A lone tryptophan, set in a helix next to a tyrosine, was the most distinctive residue of this site on sll0816, an uncharacterized oxidoreductase from Synechocystis sp. Around it lay arginines, lysines and a few nonpolar side chains. The binder was a 75-residue minibinder. All structures here were computed, not measured, so every effect on binding should be read as a prediction.

Target sequence: MTKSPNLTVAVIGTGFGQAVHIPALQYHQQTQAIAIYHRDLAKAQEVAKSNDLAYSYNNLEELLANPEVQAVTIASPPFLHYEMAKQAILAGKHVLLEKPMTLRVEETIELYHLARQREVQVIPDFEFRFVPAWQYVAELLGQGILGQLKLIKVDWLVGSRANPNRAWNWYAQREKGGGALGALASHTFDYLHWLFGPAQSLAANLSVAIAERPDPLDNNRLKPVTAEDTALISLTLANDVPCQINITSVAHGGRGHWLEIYGEKGSLVLGSDNLKDYVHGFRIFHHPVGQPMQELTVPTRLDFPKVFADGRLAPVVRVVDEWVQSINQKRTPTPSLRHGVYSQLLMDLTKQAHQEKHWVAVPDLDRLLAQ

Starting binder sequence: MRILEFKDPDTGEDVTLTLSDSGYILNVTNSEDLEEIMGGQSDVDQAVVLMDKDGKKYTITITPNEKVKSIKEVK

The starting binder's first helix faced that tryptophan, W170, and the target's R161 and R166. Its fourth strand lay by the target's P216 and L217, and its loops reached the target's stretch from H38 to E46. Each candidate carried one or more binder mutations and was compared with the reference, the best design up to that point.

## Candidate 1: positions 36, 46 and 66

The predicted effect of E to F at position 36, Q to L at 46 and E to W at 66 was strongly detrimental to binding. In the reference, the binder's helical E36 formed a salt bridge with the target's R161 and hydrogen bonds with N169 and W170. The binder's loop residue E66 paired with the target's K43 and hydrogen-bonded to T14 and H38, while its Q46 only grazed the target. The candidate could not be placed reliably. Replacing both acids with aromatic rings probably cost the charge pairing, though no single mutation could be blamed.

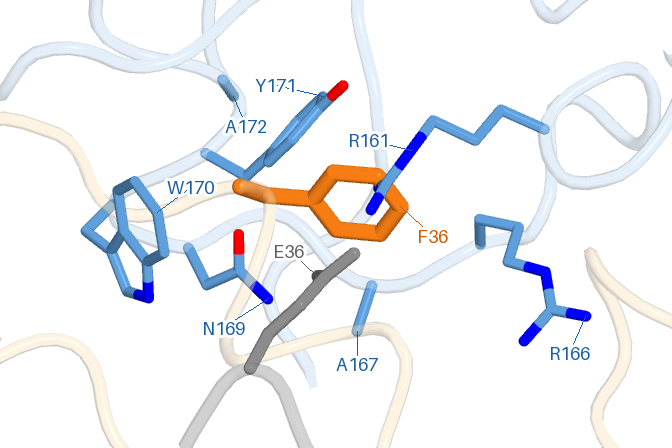
E to F at position 36, overlaid on the reference pose near the target's R161, N169, W170 and Y171, with the old side chain gray, the new one orange and target residues blue. In every panel, a dashed line is a polar contact in that particular model; a bond that most other predictions lack is treated as absent in the text.

## Candidate 2: position 47

The model suggested that A to Y at position 47 left affinity lower than before. The binder's A47, on the fourth strand, rested against the target's P216 and L217. With tyrosine there, the docking became uncertain, perhaps because a spot that suited a methyl group had no room for a ring.

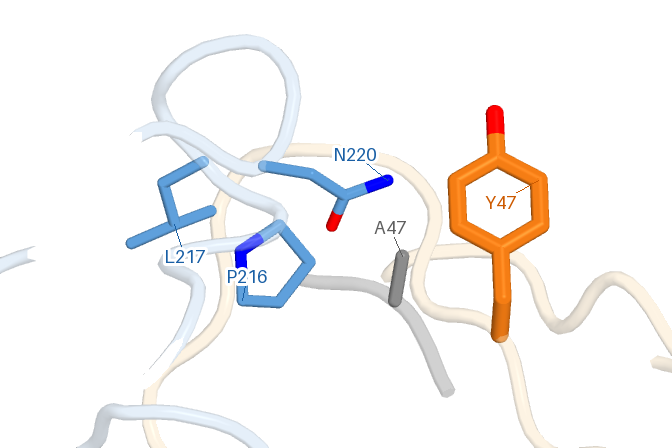
A to Y at position 47, beside the target's P216, L217 and N220.

## Candidate 3: position 33

The expected effect of D to Q at position 33 was that binding got neither stronger nor weaker. The binder's helical D33 formed a salt bridge with the target's R166. Glutamine gave up the charge pairing but still leaned on the arginine, and the binder's M38 gained contact with the target's G15. That salt bridge therefore seemed dispensable here. The reference kept aspartate.

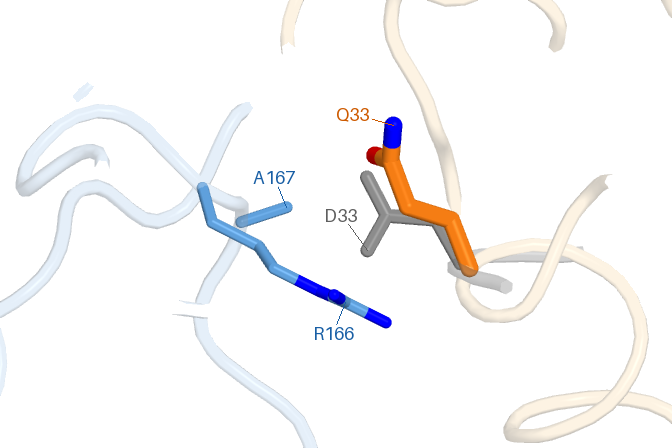
D to Q at position 33, beside the target's R166 and A167.

## Candidate 4: position 39

Introduced into the reference, G to E at position 39 produced a predicted gain in binding, and it was carried forward. Glycine and glutamate both merely brushed the target near P77. Elsewhere, the binder's V49 met the target's P216 and the backbone of its P64 hydrogen-bonded to R39, while some contacts with the target's R166, L80 and H38 lapsed. The glutamate's own contacts did not explain the gain. It may have steadied the first helix, since glycine favors helices poorly.

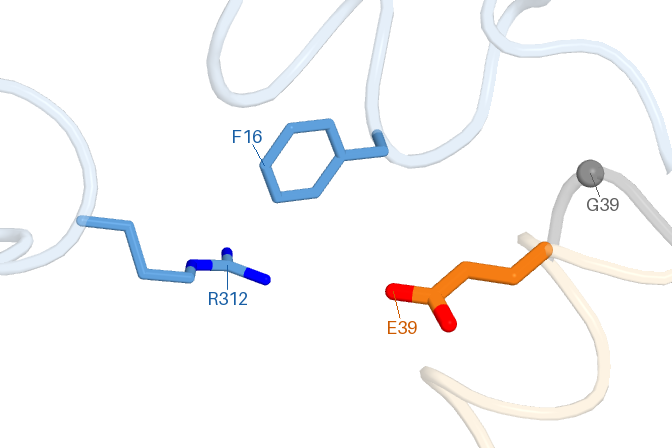
G to E at position 39, with the old binder overlaid on the new pose, near the target's F16 and R312.

## Candidate 5: positions 8, 26 and 36

Checked in silico, D to F at position 8, L to K at 26 and E to M at 36 looked like a downgrade. The binder's D8, on the first strand, and its E36 had paired with the target's R166 and R161 respectively. Its L26, on the third strand, had lain against the target's V47. No dependable pose emerged. Removing acids from beside arginines and putting a charge beside a valine were both plausible causes, but they could not be separated.

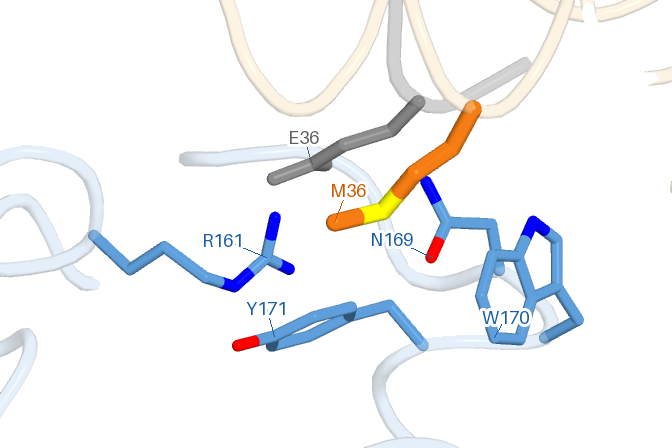
E to M at position 36, among the target's R161, N169, W170 and Y171.

## Candidate 6: positions 10 and 65

With D to N at position 10 and N to V at 65, affinity was estimated to be higher than that of the reference, and both loop mutations were kept. The binder's N10 preserved the hydrogen bond to the target's N163 and touched R166 without the former salt bridge. Its V65 traded a hydrogen bond to the target's D40 for packing against H38 and D40. The binder's E36 also picked up the target's R166, while its E35 lost R312. Closer packing at 65 may have helped, but the credit belonged to the pair.

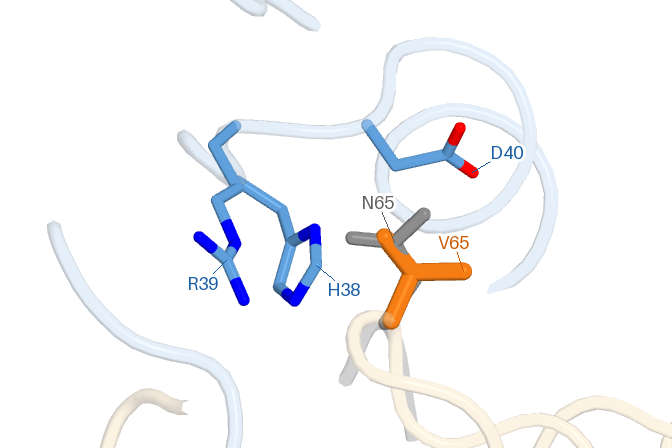
N to V at position 65, beside the target's H38, R39 and D40.

## Candidate 7: position 25

The computed effect of I to V at position 25 on binding was neutral. This binder loop residue hydrogen-bonded to the target's K43 through its backbone both before and after, which probably explained why a shorter side chain mattered little. Isoleucine stayed.

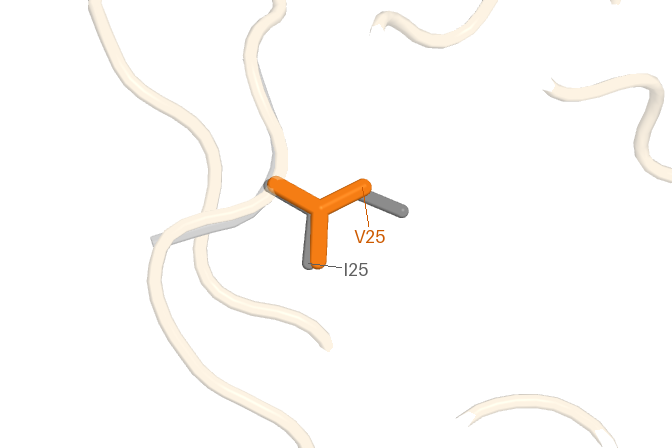
I to V at position 25, with no target residue close enough to be drawn.

## Candidate 8: position 36

The model suggested that E to D at position 36 left affinity higher than before, and this candidate became the reference. The binder's aspartate retained the salt bridges to the target's R161 and R166 and the hydrogen bonds to N169 and W170, and it rested against N169 instead of Y171. Unlike the phenylalanine and methionine tried earlier, it preserved the charge. A shorter acid has less flexibility to lose on binding, which may have been its advantage.

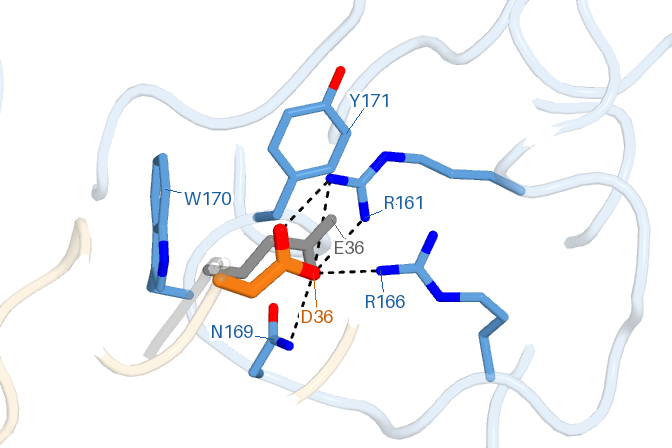
E to D at position 36, among the target's R161, R166, N169, W170 and Y171.

## Candidate 9: positions 32, 46 and 48

The predicted effect of E to D at position 32, Q to E at 46 and V to A at 48 was that modelled binding got stronger, and all three were carried forward. In the binder's helix, D32 kept the salt bridge to the target's R166 but lost the backbone hydrogen bond to it and the contact with S160. On the fourth strand, the binder's new E46 settled against the target's N169 and W170 and hydrogen-bonded to the W170 backbone, where glutamine had hardly engaged. Position 48 remained at the fringe of the target's P216. The binder's D43 also gained a salt bridge to the target's K176. Position 46 offered an attractive explanation, but it was never tested alone.

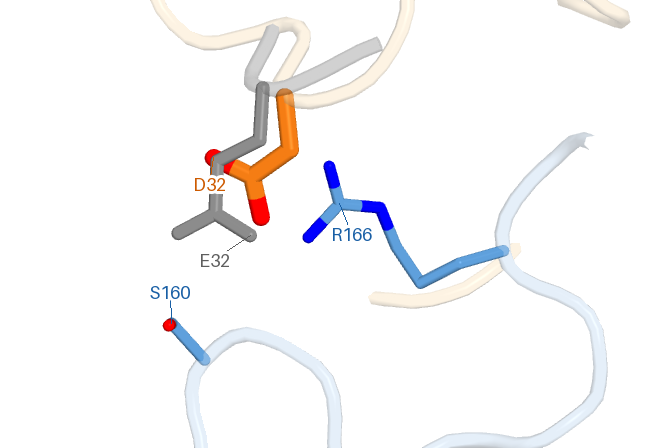
E to D at position 32, beside the target's S160 and R166.

## Candidate 10: position 66

Introduced into the reference, E to G at position 66 produced a predicted loss in binding. The binder's E66 had hydrogen-bonded to the target's H38 and formed a salt bridge with K43, whereas glycine made no lasting contact. The binder's E13 also lost its pairing with the target's K276. This single mutation suggested that the glutamate anchored its loop, although glycine's flexibility may have added to the cost.

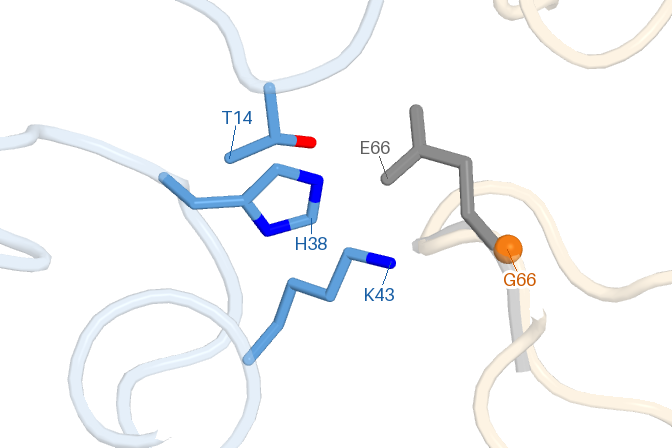
E to G at position 66, near the target's T14, H38 and K43.

## Candidate 11: position 29

Checked in silico, T to E at position 29 looked like a wash. Neither side chain, on the binder's third strand, held a consistent contact with the target. An added acid apparently offered little without a partner, and threonine stayed.

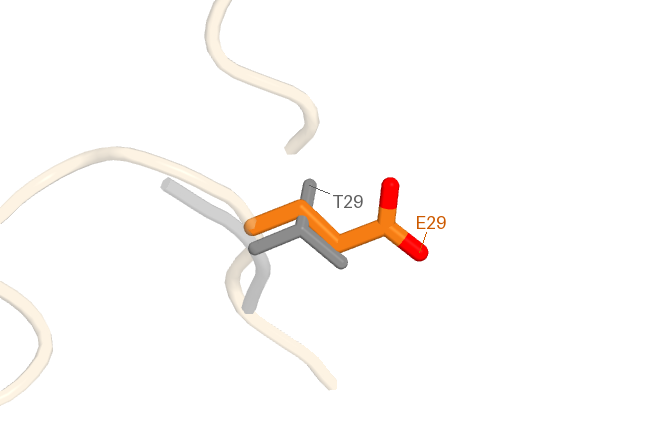
T to E at position 29, with no target residue near enough to be shown.

## Candidate 12: positions 42, 47 and 66

With S to P at position 42, A to Y at 47 and E to Y at 66, affinity was estimated to be far lower than that of the reference. The binder's loop residue S42 had only skimmed the target's R39 and K176, but A47 had sat against P216 and L217, and E66 had bonded to H38 and K43. The candidate had no trustworthy placement. It repeated an unfavorable tyrosine and again removed the acid at 66, so proline's share was unknown.

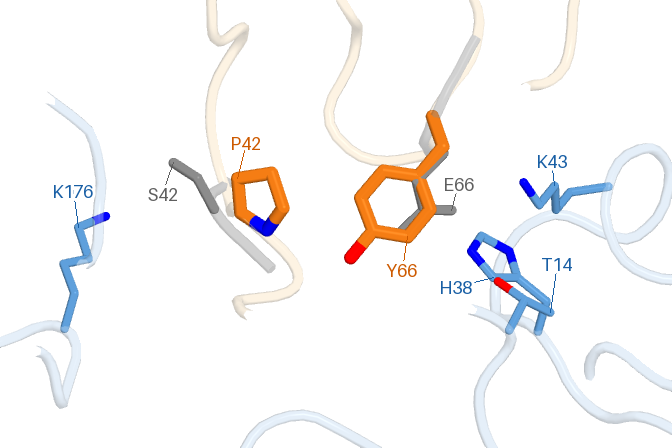
E to Y at position 66 and S to P at 42, overlaid on the reference pose near the target's T14, H38, K43 and K176.

## Candidate 13: position 48

The predicted effect of A to D at position 48 on binding was strongly detrimental. The binder's alanine had just reached the target's P216, and aspartate just reached A167, so direct contacts explained little. Elsewhere, the binder's D43 lost its salt bridge to the target's K176, and its D32 and D33 lost packing against R166 and A167. Aspartate suits strands poorly and is costly to bury, so it may have disturbed the fourth strand and its surroundings.

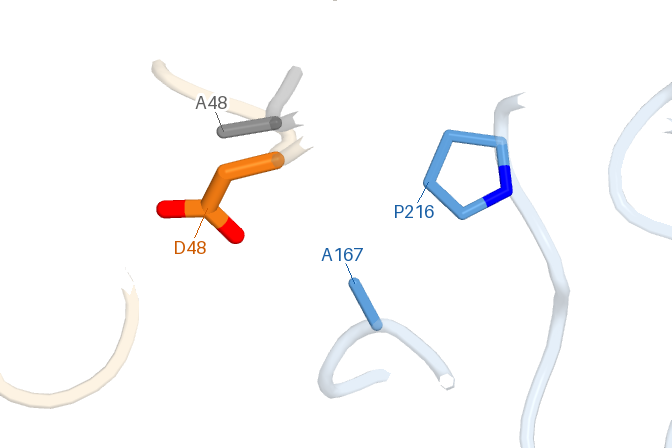
A to D at position 48, near the target's A167 and P216.

## Candidate 14: positions 41 and 43

The model suggested that Q to V at position 41 and D to S at 43 left affinity much lower than before. In this binder loop, Q41 had lain against the target's R39 and P77, while valine touched P77 and F79. Serine at 43 could not maintain the salt bridge to the target's K176. That lost pairing was a reasonable suspect, though neither mutation was tried alone.

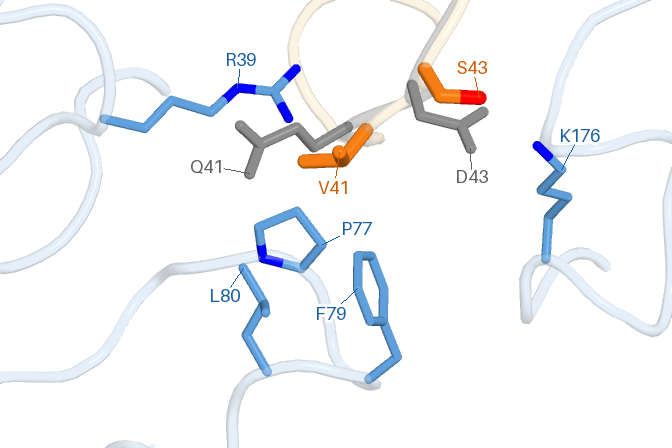
Q to V at position 41 and D to S at 43, near the target's R39, P77, F79, L80 and K176.

## The resulting design

Candidate 9 was the best overall, with a confidently modelled interface and predicted binding far better than the start. It carried N10, D32, D36, E39, E46, A48 and V65.

Final binder sequence: MRILEFKDPNTGEDVTLTLSDSGYILNVTNSDDLEDIMEGQSDVDEAAVLMDKDGKKYTITITPVEKVKSIKEVK

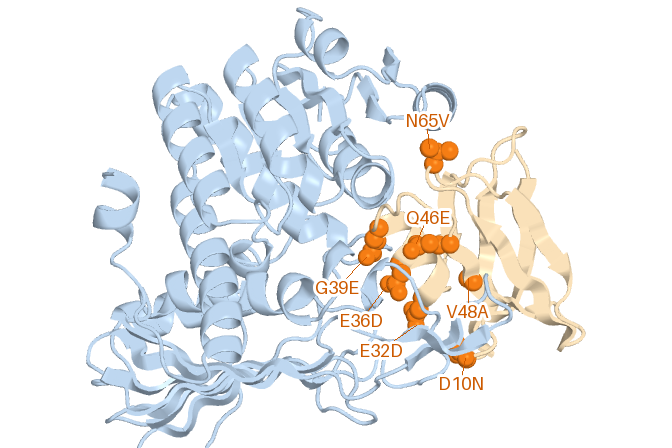
The whole final complex, with the target pale blue, the binder pale orange and side chains that differ from the start as orange spheres.

## What the target wanted

The predictions favored acids placed directly against the target's basic residues. The best-supported cases were binder position 36, facing R161 and R166, where aspartate outdid glutamate, and the glutamate at 66, facing H38 and K43. With less direct evidence, they favored the binder's D32 by R166, its D43 by K176 and its E46 by the W170 backbone. Position 33 tolerated a neutral amide.

The predictions also favored alanine at binder position 47 against the target's P216 and L217, and glutamate over glycine at 39. Alanine at 48, valine at 65 and asparagine at 10 were favored only as parts of combinations. The changes to avoid were a bulky ring at 47, aspartate at 48 and removal of the acid at 66, and probably removal of the acids at 36 and 43 as well.